# Nanobody design against a Kitasatospora acyl carrier protein

The target is an acyl carrier protein from an unclassified Kitasatospora, or possibly one domain of it. The binder is a nanobody (VHH), numbered sequentially along its chain rather than by an antibody scheme.

Target sequence: MATTTEHGPVVADIIGIFADILDADGEISPDSDFFESGGNSVLAGVLVAKLQKAFQAKVTIREVFAASTPAQLADVVVARAAAPR

Starting nanobody: DVQLVESGGGLVNPGGSLRLSCAASGRTSDIEAIGWFRQAPGKEREFVVAILSSGSTHDAVSLEGRFTISRDNAKNTVYLQINSLRPEDTAVYYCASTVFVYNPSSGTYKPKTYWGQGTLVTVSS

The two are predicted to dock like this:
Amino acid sequence: MATTTEHGPVVADIIGIFADILDADGEISPDSDFFESGGNSVLAGVLVAKLQKAFQAKVTIREVFAASTPAQLADVVVARAAAPR
Amino acid sequence: DVQLVESGGGLVNPGGSLRLSCAASGRTSDIEAIGWFRQAPGKEREFVVAILSSGSTHDAVSLEGRFTISRDNAKNTVYLQINSLRPEDTAVYYCASTVFVYNPSSGTYKPKTYWGQGTLVTVSS
Repeated sequence: MATTTEHGPVVADIIGIFADILDADGEISPDSDFFESGGNSVLAGVLVAKLQKAFQAKVTIREVFAASTPAQLADVVVARAAAPR
Repeated sequence: DVQLVESGGGLVNPGGSLRLSCAASGRTSDIEAIGWFRQAPGKEREFVVAILSSGSTHDAVSLEGRFTISRDNAKNTVYLQINSLRPEDTAVYYCASTVFVYNPSSGTYKPKTYWGQGTLVTVSS
């Protein structure tokens, strides 16, 4: 069974989404924390909505708090988009 | 500081529509985003829809486009239009905003979320 997954394009897309939502002082990297970069509960709601639209992946606000960087969220998004239903 | 006051909640029939208002006052020029959340009895507060300072809007996909946010800048008010109401839409609806606030301890601006008191929407069954 093949378990290898490439997240690079997904990480890049999420970086773009962070940049669109946040007015960060610096560049967004795969390790940039959403909340340390200026995020909060309202913007986390926006992030969840954008992730659903872009990747067809239902991610909760609670999961964003637990996986708050583009690299971490890419793992969640890929796992969620691959799941049936 | 920003104060948010929701209004427009009430009892409606299934299939009906309702328009909620969120009037903002105080330091409204610093608002980065305003959004609507809701909390049904015994459930977690969930995101409904938001409008950013850019004017772009973002809604929860699970709500099937039934919830629309709009803004009247002259009145510092955002509206939530709820269409095709269902009994499961029964909840307290909260307006929330994000503002950068100066933190004297750190000497920097930090994001802060302000919440309204909520307005109850009841959809009869």

The site is mostly helical. Target V42, L43, G45, V46 and A49 form a nonpolar patch, with G38, N40 and S41 just before it and K50, Q52, K53, I61 and R62 beyond. All structures and effects on binding described here come from computation, not experiment.

In the starting design, framework F37 rests on target V42, F47 covers target G45, V46 and A49, V61 meets target Q52, and E44 forms a salt bridge with target R62. CDR2 and CDR3 add contacts through H58, T98 and P111.

## 1. I34→F/T98→L

I34 in CDR1 only grazes target V42, while T98 in CDR3 packs against target N40 and hydrogen-bonds to it. Once both mutations are made, the binder is predicted to grip the target far more loosely than the starting design does.

No reliable pose emerges. Leucine cannot make threonine's hydrogen bond, and phenylalanine adds bulk, so either could be responsible.

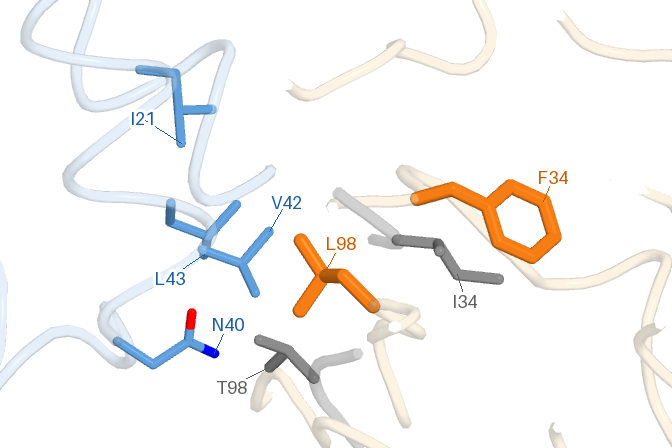
T98→L and I34→F near target I21, N40, V42 and L43, with old side chains in gray, new ones in orange and target residues in blue. In every panel, a dashed line is a polar contact in that particular model; the text goes by what most predictions agree on, which may be fewer bonds.

## 2. H58→Y/T113→R

H58 in CDR2 lies against target V46, and T113 in CDR3 brushes target N40, S41 and V42. With this pair in place, predicted engagement is much worse than for the best design so far, still the starting sequence.

The mutant's position on the target is uncertain. Both side chains grow and arginine adds a positive charge, but their effects cannot be separated.

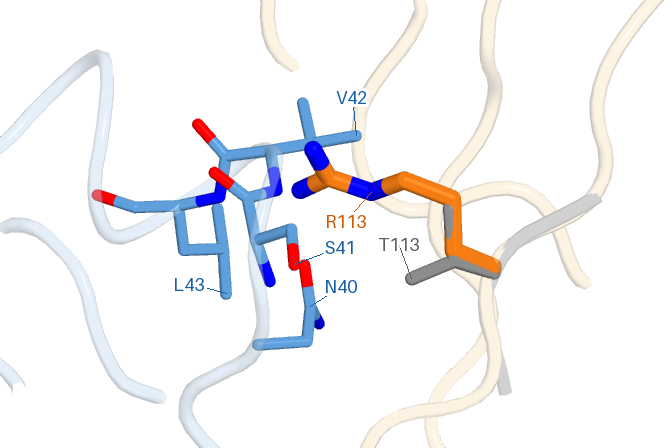
T113→R beside target N40, S41, V42 and L43, with the mutant overlaid on the earlier pose.

## 3. G35→L/P111→T

G35 in CDR1 makes faint contact with target V42, and P111 in CDR3 sits against target G38. Carrying both mutations, the binder forms a modelled interaction far weaker than that of the best design so far.

The model settles on no clear arrangement. Replacing either glycine or proline changes the backbone shapes available, so both mutations are suspects.

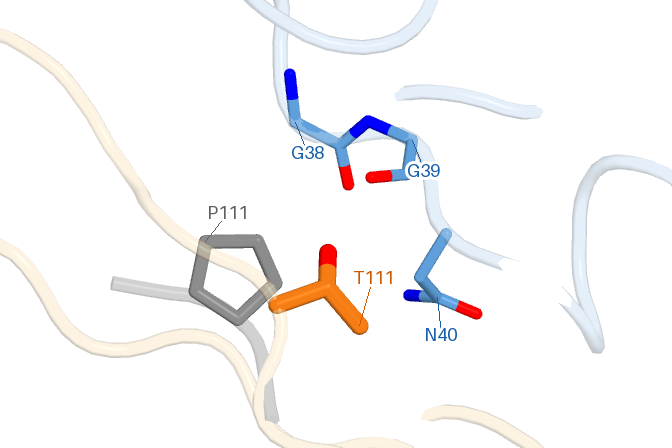
P111→T near target G38, G39 and N40, superimposed on the earlier pose.

## 4. A50→G

The methyl group of A50 in CDR2 lightly touches target V42 and V46. Once it is removed, the binder is expected to hold the target more loosely than the best design so far.

The complex cannot be modelled with confidence. The methyl may fill a small space beside the two valines, or alanine may steady the backbone better than glycine.

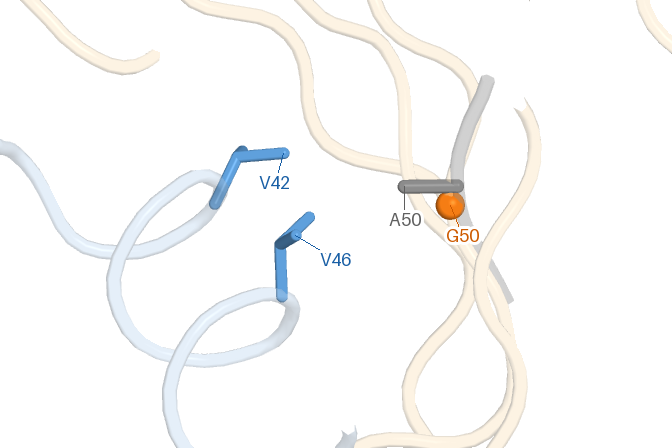
A50→G next to target V42 and V46.

## 5. T113→V

Binder T113, which skims target N40, S41 and V42, changes alone here. With valine in place, the target is engaged less well in the prediction than by the best design so far.

There is no dependable pose. Valine has nearly threonine's shape but lacks its hydroxyl, which suggests that a polar group suits this spot near the target's asparagine and serine.

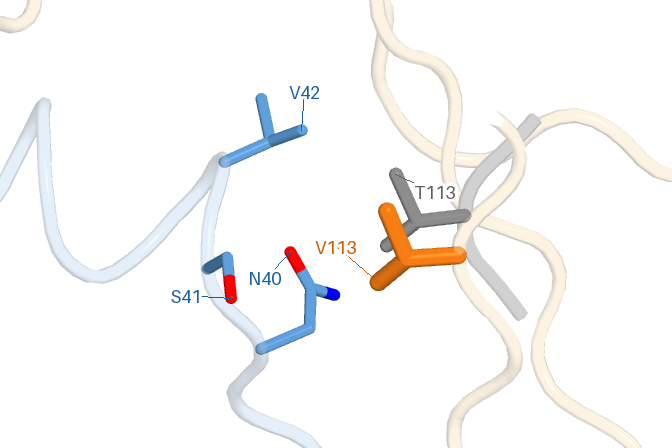
T113→V alongside target N40, S41 and V42.

## 6. G35→L

Binder G35, at the edge of target V42, becomes leucine without a second mutation. The resulting interaction is computed to be much weaker than that of the best design so far.

Again the binder finds no convincing placement. This mutation is enough for a large loss and could account for mutant 3. There is probably too little room for leucine beside target V42.

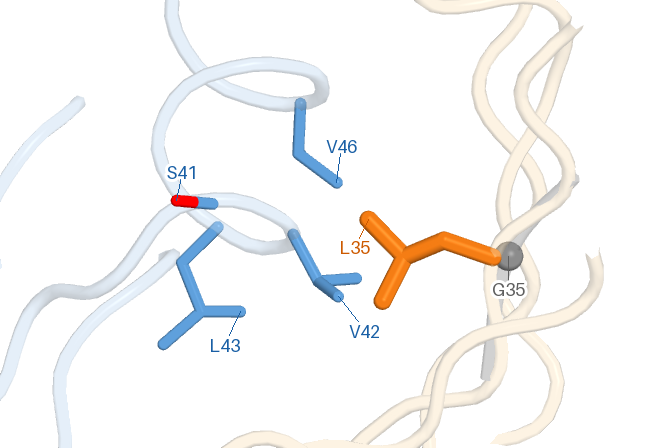
G35→L facing target S41, V42, L43 and V46, laid over the earlier pose.

## 7. A96→L

A96, at the base of CDR3, has marginal contact with target V42. Once it becomes leucine, the predicted grip is looser than that of the best design so far.

The pose is uncertain. Leucine suits valine chemically, so the likelier problem is size: it may crowd the space that target V42 occupies.

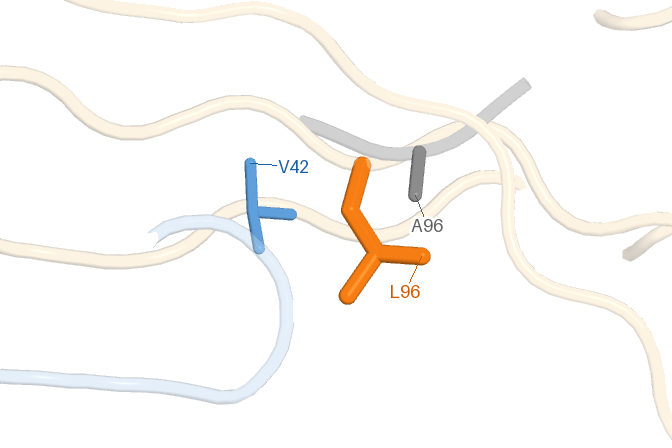
A96→L close to target V42.

## 8. H58→E

Binder H58 packs against target V46. With glutamate in its place, the target is predicted to be engaged about as well as by the best design so far.

E58 keeps the V46 contact, leans on target K50 and forms salt bridges with target K50 and K53. Binder D59 also pairs with K53. Exposed salt bridges may barely repay the cost of displacing water, which would explain the lack of gain. The mutation is not kept.

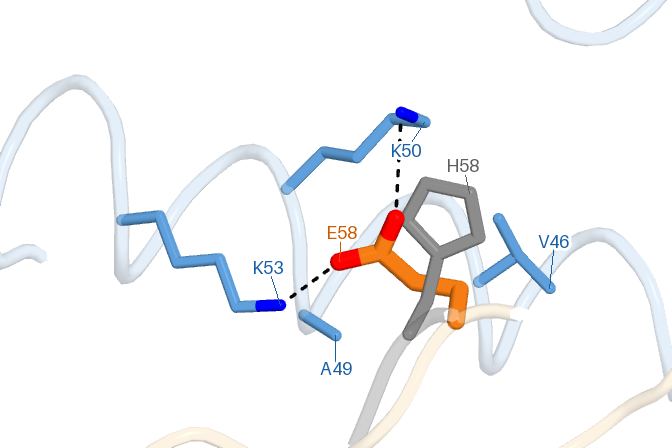
H58→E among target V46, A49, K50 and K53.

## 9. G35→E

Binder G35, just within reach of target V42, now takes an acidic side chain. Carrying it, the binder is expected to interact far more weakly than the best design so far.

No trustworthy pose results. Nonpolar leucine and charged glutamate both fare badly here, pointing to lack of space as the shared cause.

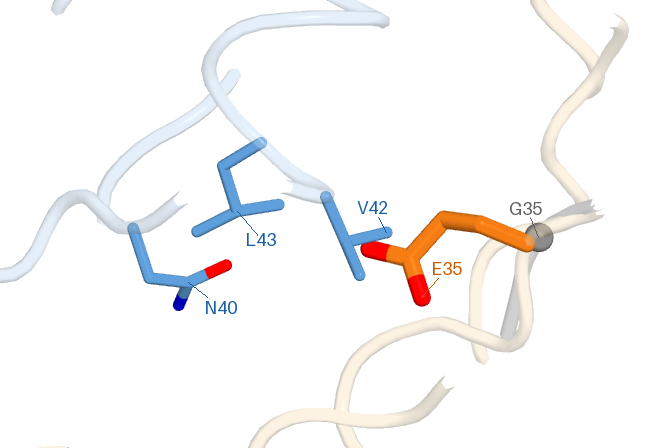
G35→E near target N40, V42 and L43, overlaid on the earlier pose.

## 10. A33→I/H58→F

A33 in CDR1 grazes target V42 and L43, and binder H58 rests on target V46. Once both are replaced, the modelled hold is looser than that of the best design so far.

The docking is unresolved. Extra hydrophobic bulk brings no benefit in this combination. Both mutants with phenylalanine or tyrosine at 58 lose ground, but each has a second mutation that could be the cause.

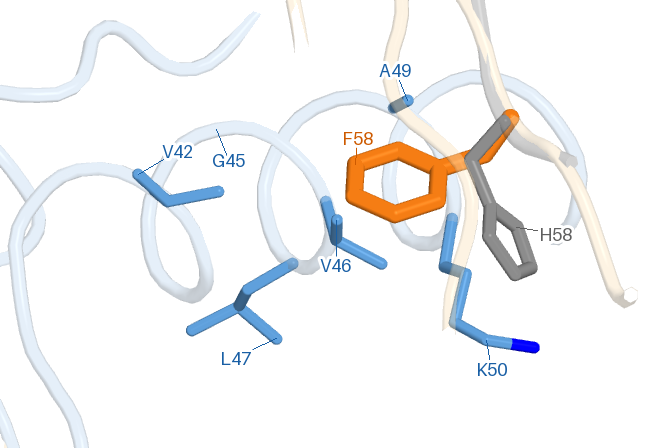
H58→F against target V42, G45, V46, L47, A49 and K50, superimposed on the earlier pose.

## 11. P111→L

Binder P111 lies against target G38. With leucine there, computed engagement is worse than for the best design so far.

The model cannot place this mutant reliably. Proline's ring may both hold CDR3 in shape and fit closely against the glycine backbone, roles that leucine would fill poorly.

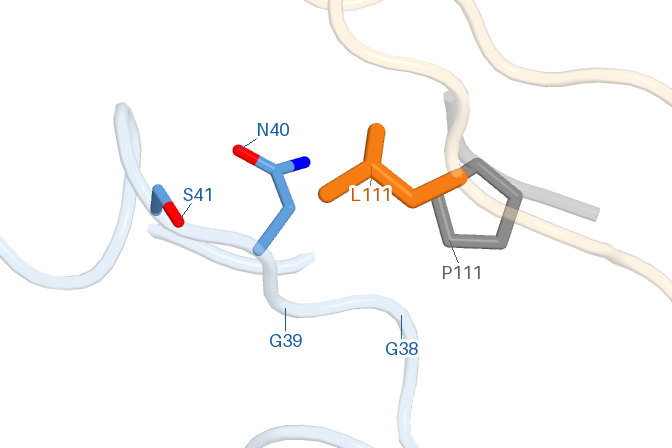
P111→L beside target G38, G39, N40 and S41, laid over the earlier pose.

## 12. E32→Q

E32 in CDR1 has no lasting contact with the target. Carrying glutamine instead, the binder forms a predicted interaction far stronger than that of the best design so far.

Q32 hydrogen-bonds to target N40, and binder A33 now packs against target V42. Glutamine keeps glutamate's length, drops the charge and can donate as well as accept hydrogen bonds, which plausibly lets CDR1 settle closer. This mutant becomes the best design so far.

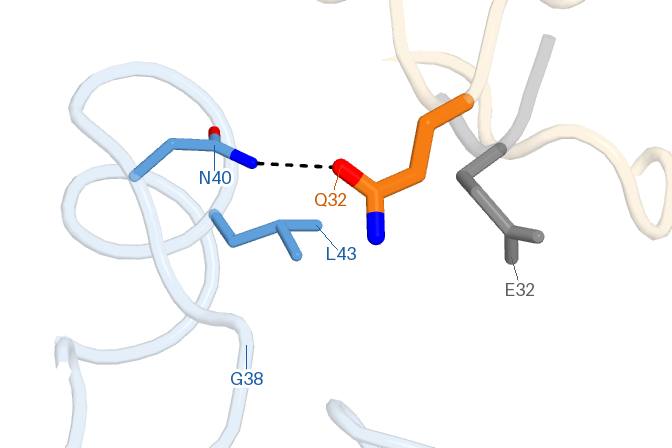
E32→Q near target G38, N40 and L43.

## 13. V99→Y

V99 in CDR3 makes no consistent target contact. Once it becomes tyrosine, the binder is expected to grip about as tightly as the best design so far, which carries E32→Q.

Y99 makes no consistent contact either, probably because the position lies outside the interface. The best design so far keeps its valine.

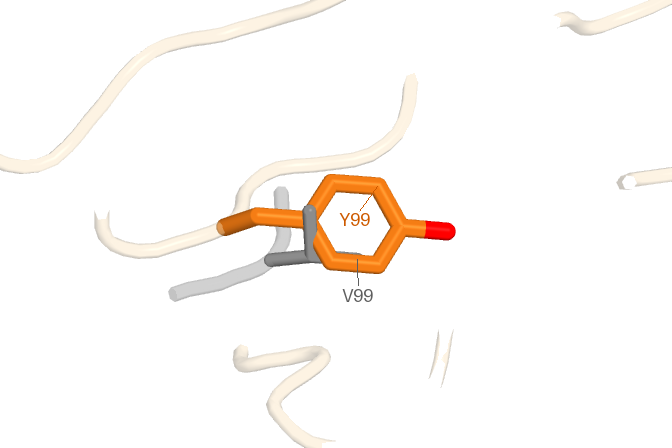
V99→Y, with no target residue close enough to be drawn.

## 14. A50→I/D59→F

Both positions are in CDR2: A50 brushes target V42 and V46, and D59 brushes target A49. With both mutations in place, predicted engagement is far worse than for the best design so far.

No credible pose is found. Isoleucine may overfill the space by the valines, which, alongside mutant 4, would make alanine a close fit. However, D59→F could equally be responsible.

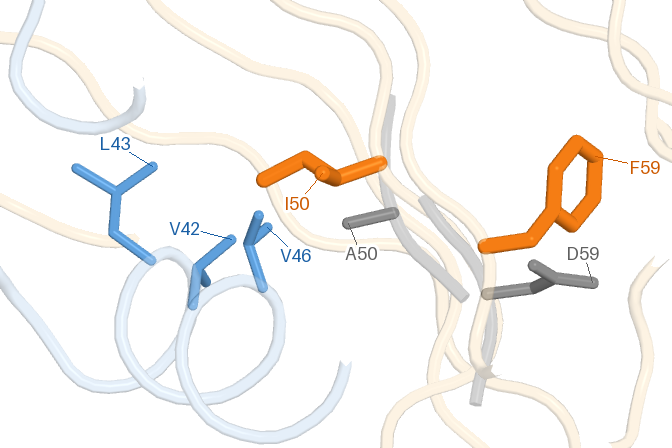
A50→I and D59→F with target V42, L43 and V46.

## 15. I34→E

Binder I34 has only glancing contact with target V42. Carrying glutamate there, the binder forms a modelled interaction stronger than that of the best design so far.

E34 still only grazes V42, so the contacts do not explain the gain. The mutation is carried forward with E32→Q.

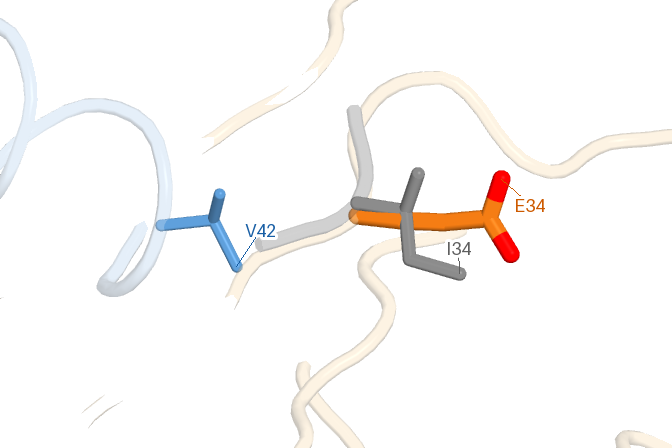
I34→E near target V42.

## 16. V99→Y/T113→E

Binder V99 has no regular target partner, and T113 skims target N40, S41 and V42. Once both mutations are made, the binder is predicted to grip more tightly than the best design so far.

E113 packs against target S41 and hydrogen-bonds to both its side chain and its backbone, while Y99 stays out of contact. Since V99→Y alone made little difference earlier, glutamate is the likelier contributor, though it is never tested alone. Its carboxylate accepts hydrogen bonds, which neither valine's nor arginine's side chain can do. Both mutations are kept.

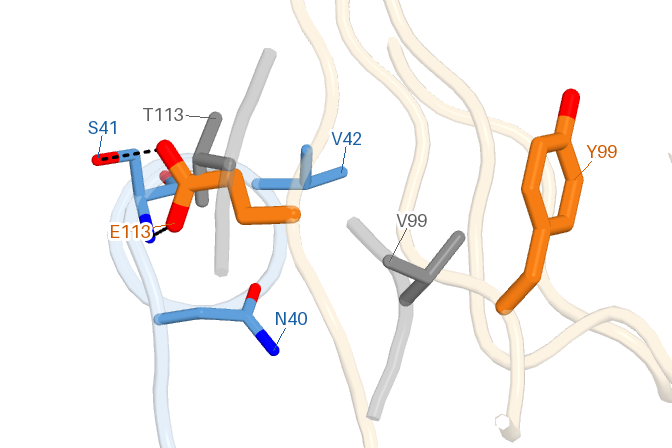
T113→E and V99→Y with target N40, S41 and V42.

## The final design

The best design overall carries E32→Q/I34→E/V99→Y/T113→E. It has a confidently modelled interface and is predicted to bind far better than the starting nanobody.

Final sequence: DVQLVESGGGLVNPGGSLRLSCAASGRTSDIQAEGWFRQAPGKEREFVVAILSSGSTHDAVSLEGRFTISRDNAKNTVYLQINSLRPEDTAVYYCASTYFVYNPSSGTYKPKEYWGQGTLVTVSS

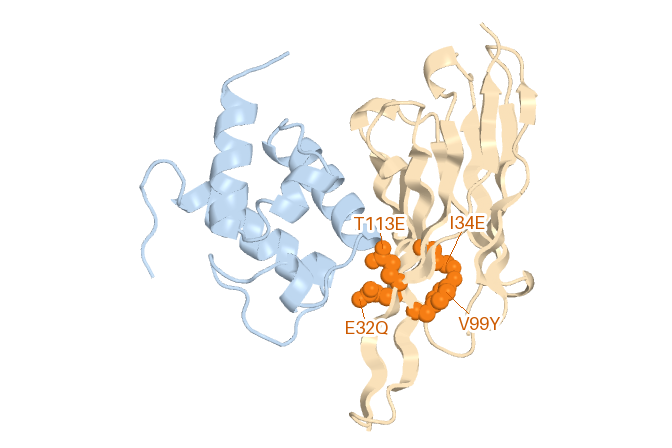
The whole final complex, with the target in pale blue, the binder in pale orange and side chains that differ from the start as orange spheres.

## What this target wants from a binder

The predictions favor polar partners for target N40 and S41. Binder Q32 and T98 hydrogen-bond to N40, and E113 to S41. Glutamine in place of glutamate at 32 gives the largest predicted gain, while nonpolar valine at 113 is disfavored.

Around target V42, the predictions favor small binder residues: G35, A50, A96 and, less certainly, A33. Avoid leucine or glutamate at 35, leucine at 96 and glycine at 50. Glutamate is preferred to isoleucine at 34 for no evident reason, and proline to leucine at 111.

The framework supplies much of the remaining modelled interface, although these positions are never varied. Aromatic F37 contacts target V42 and I61, F47 covers target G45, V46 and A49, V61 meets target Q52 and K53, and acidic E44 pairs with target R62. In CDR2, H58 rests on target V46, and trading it for salt bridges to the nearby lysines brings no predicted gain. Overall, the predictions favor keeping the nonpolar contacts, adding no bulk around target V42, and placing hydrogen bonds at target N40 and S41.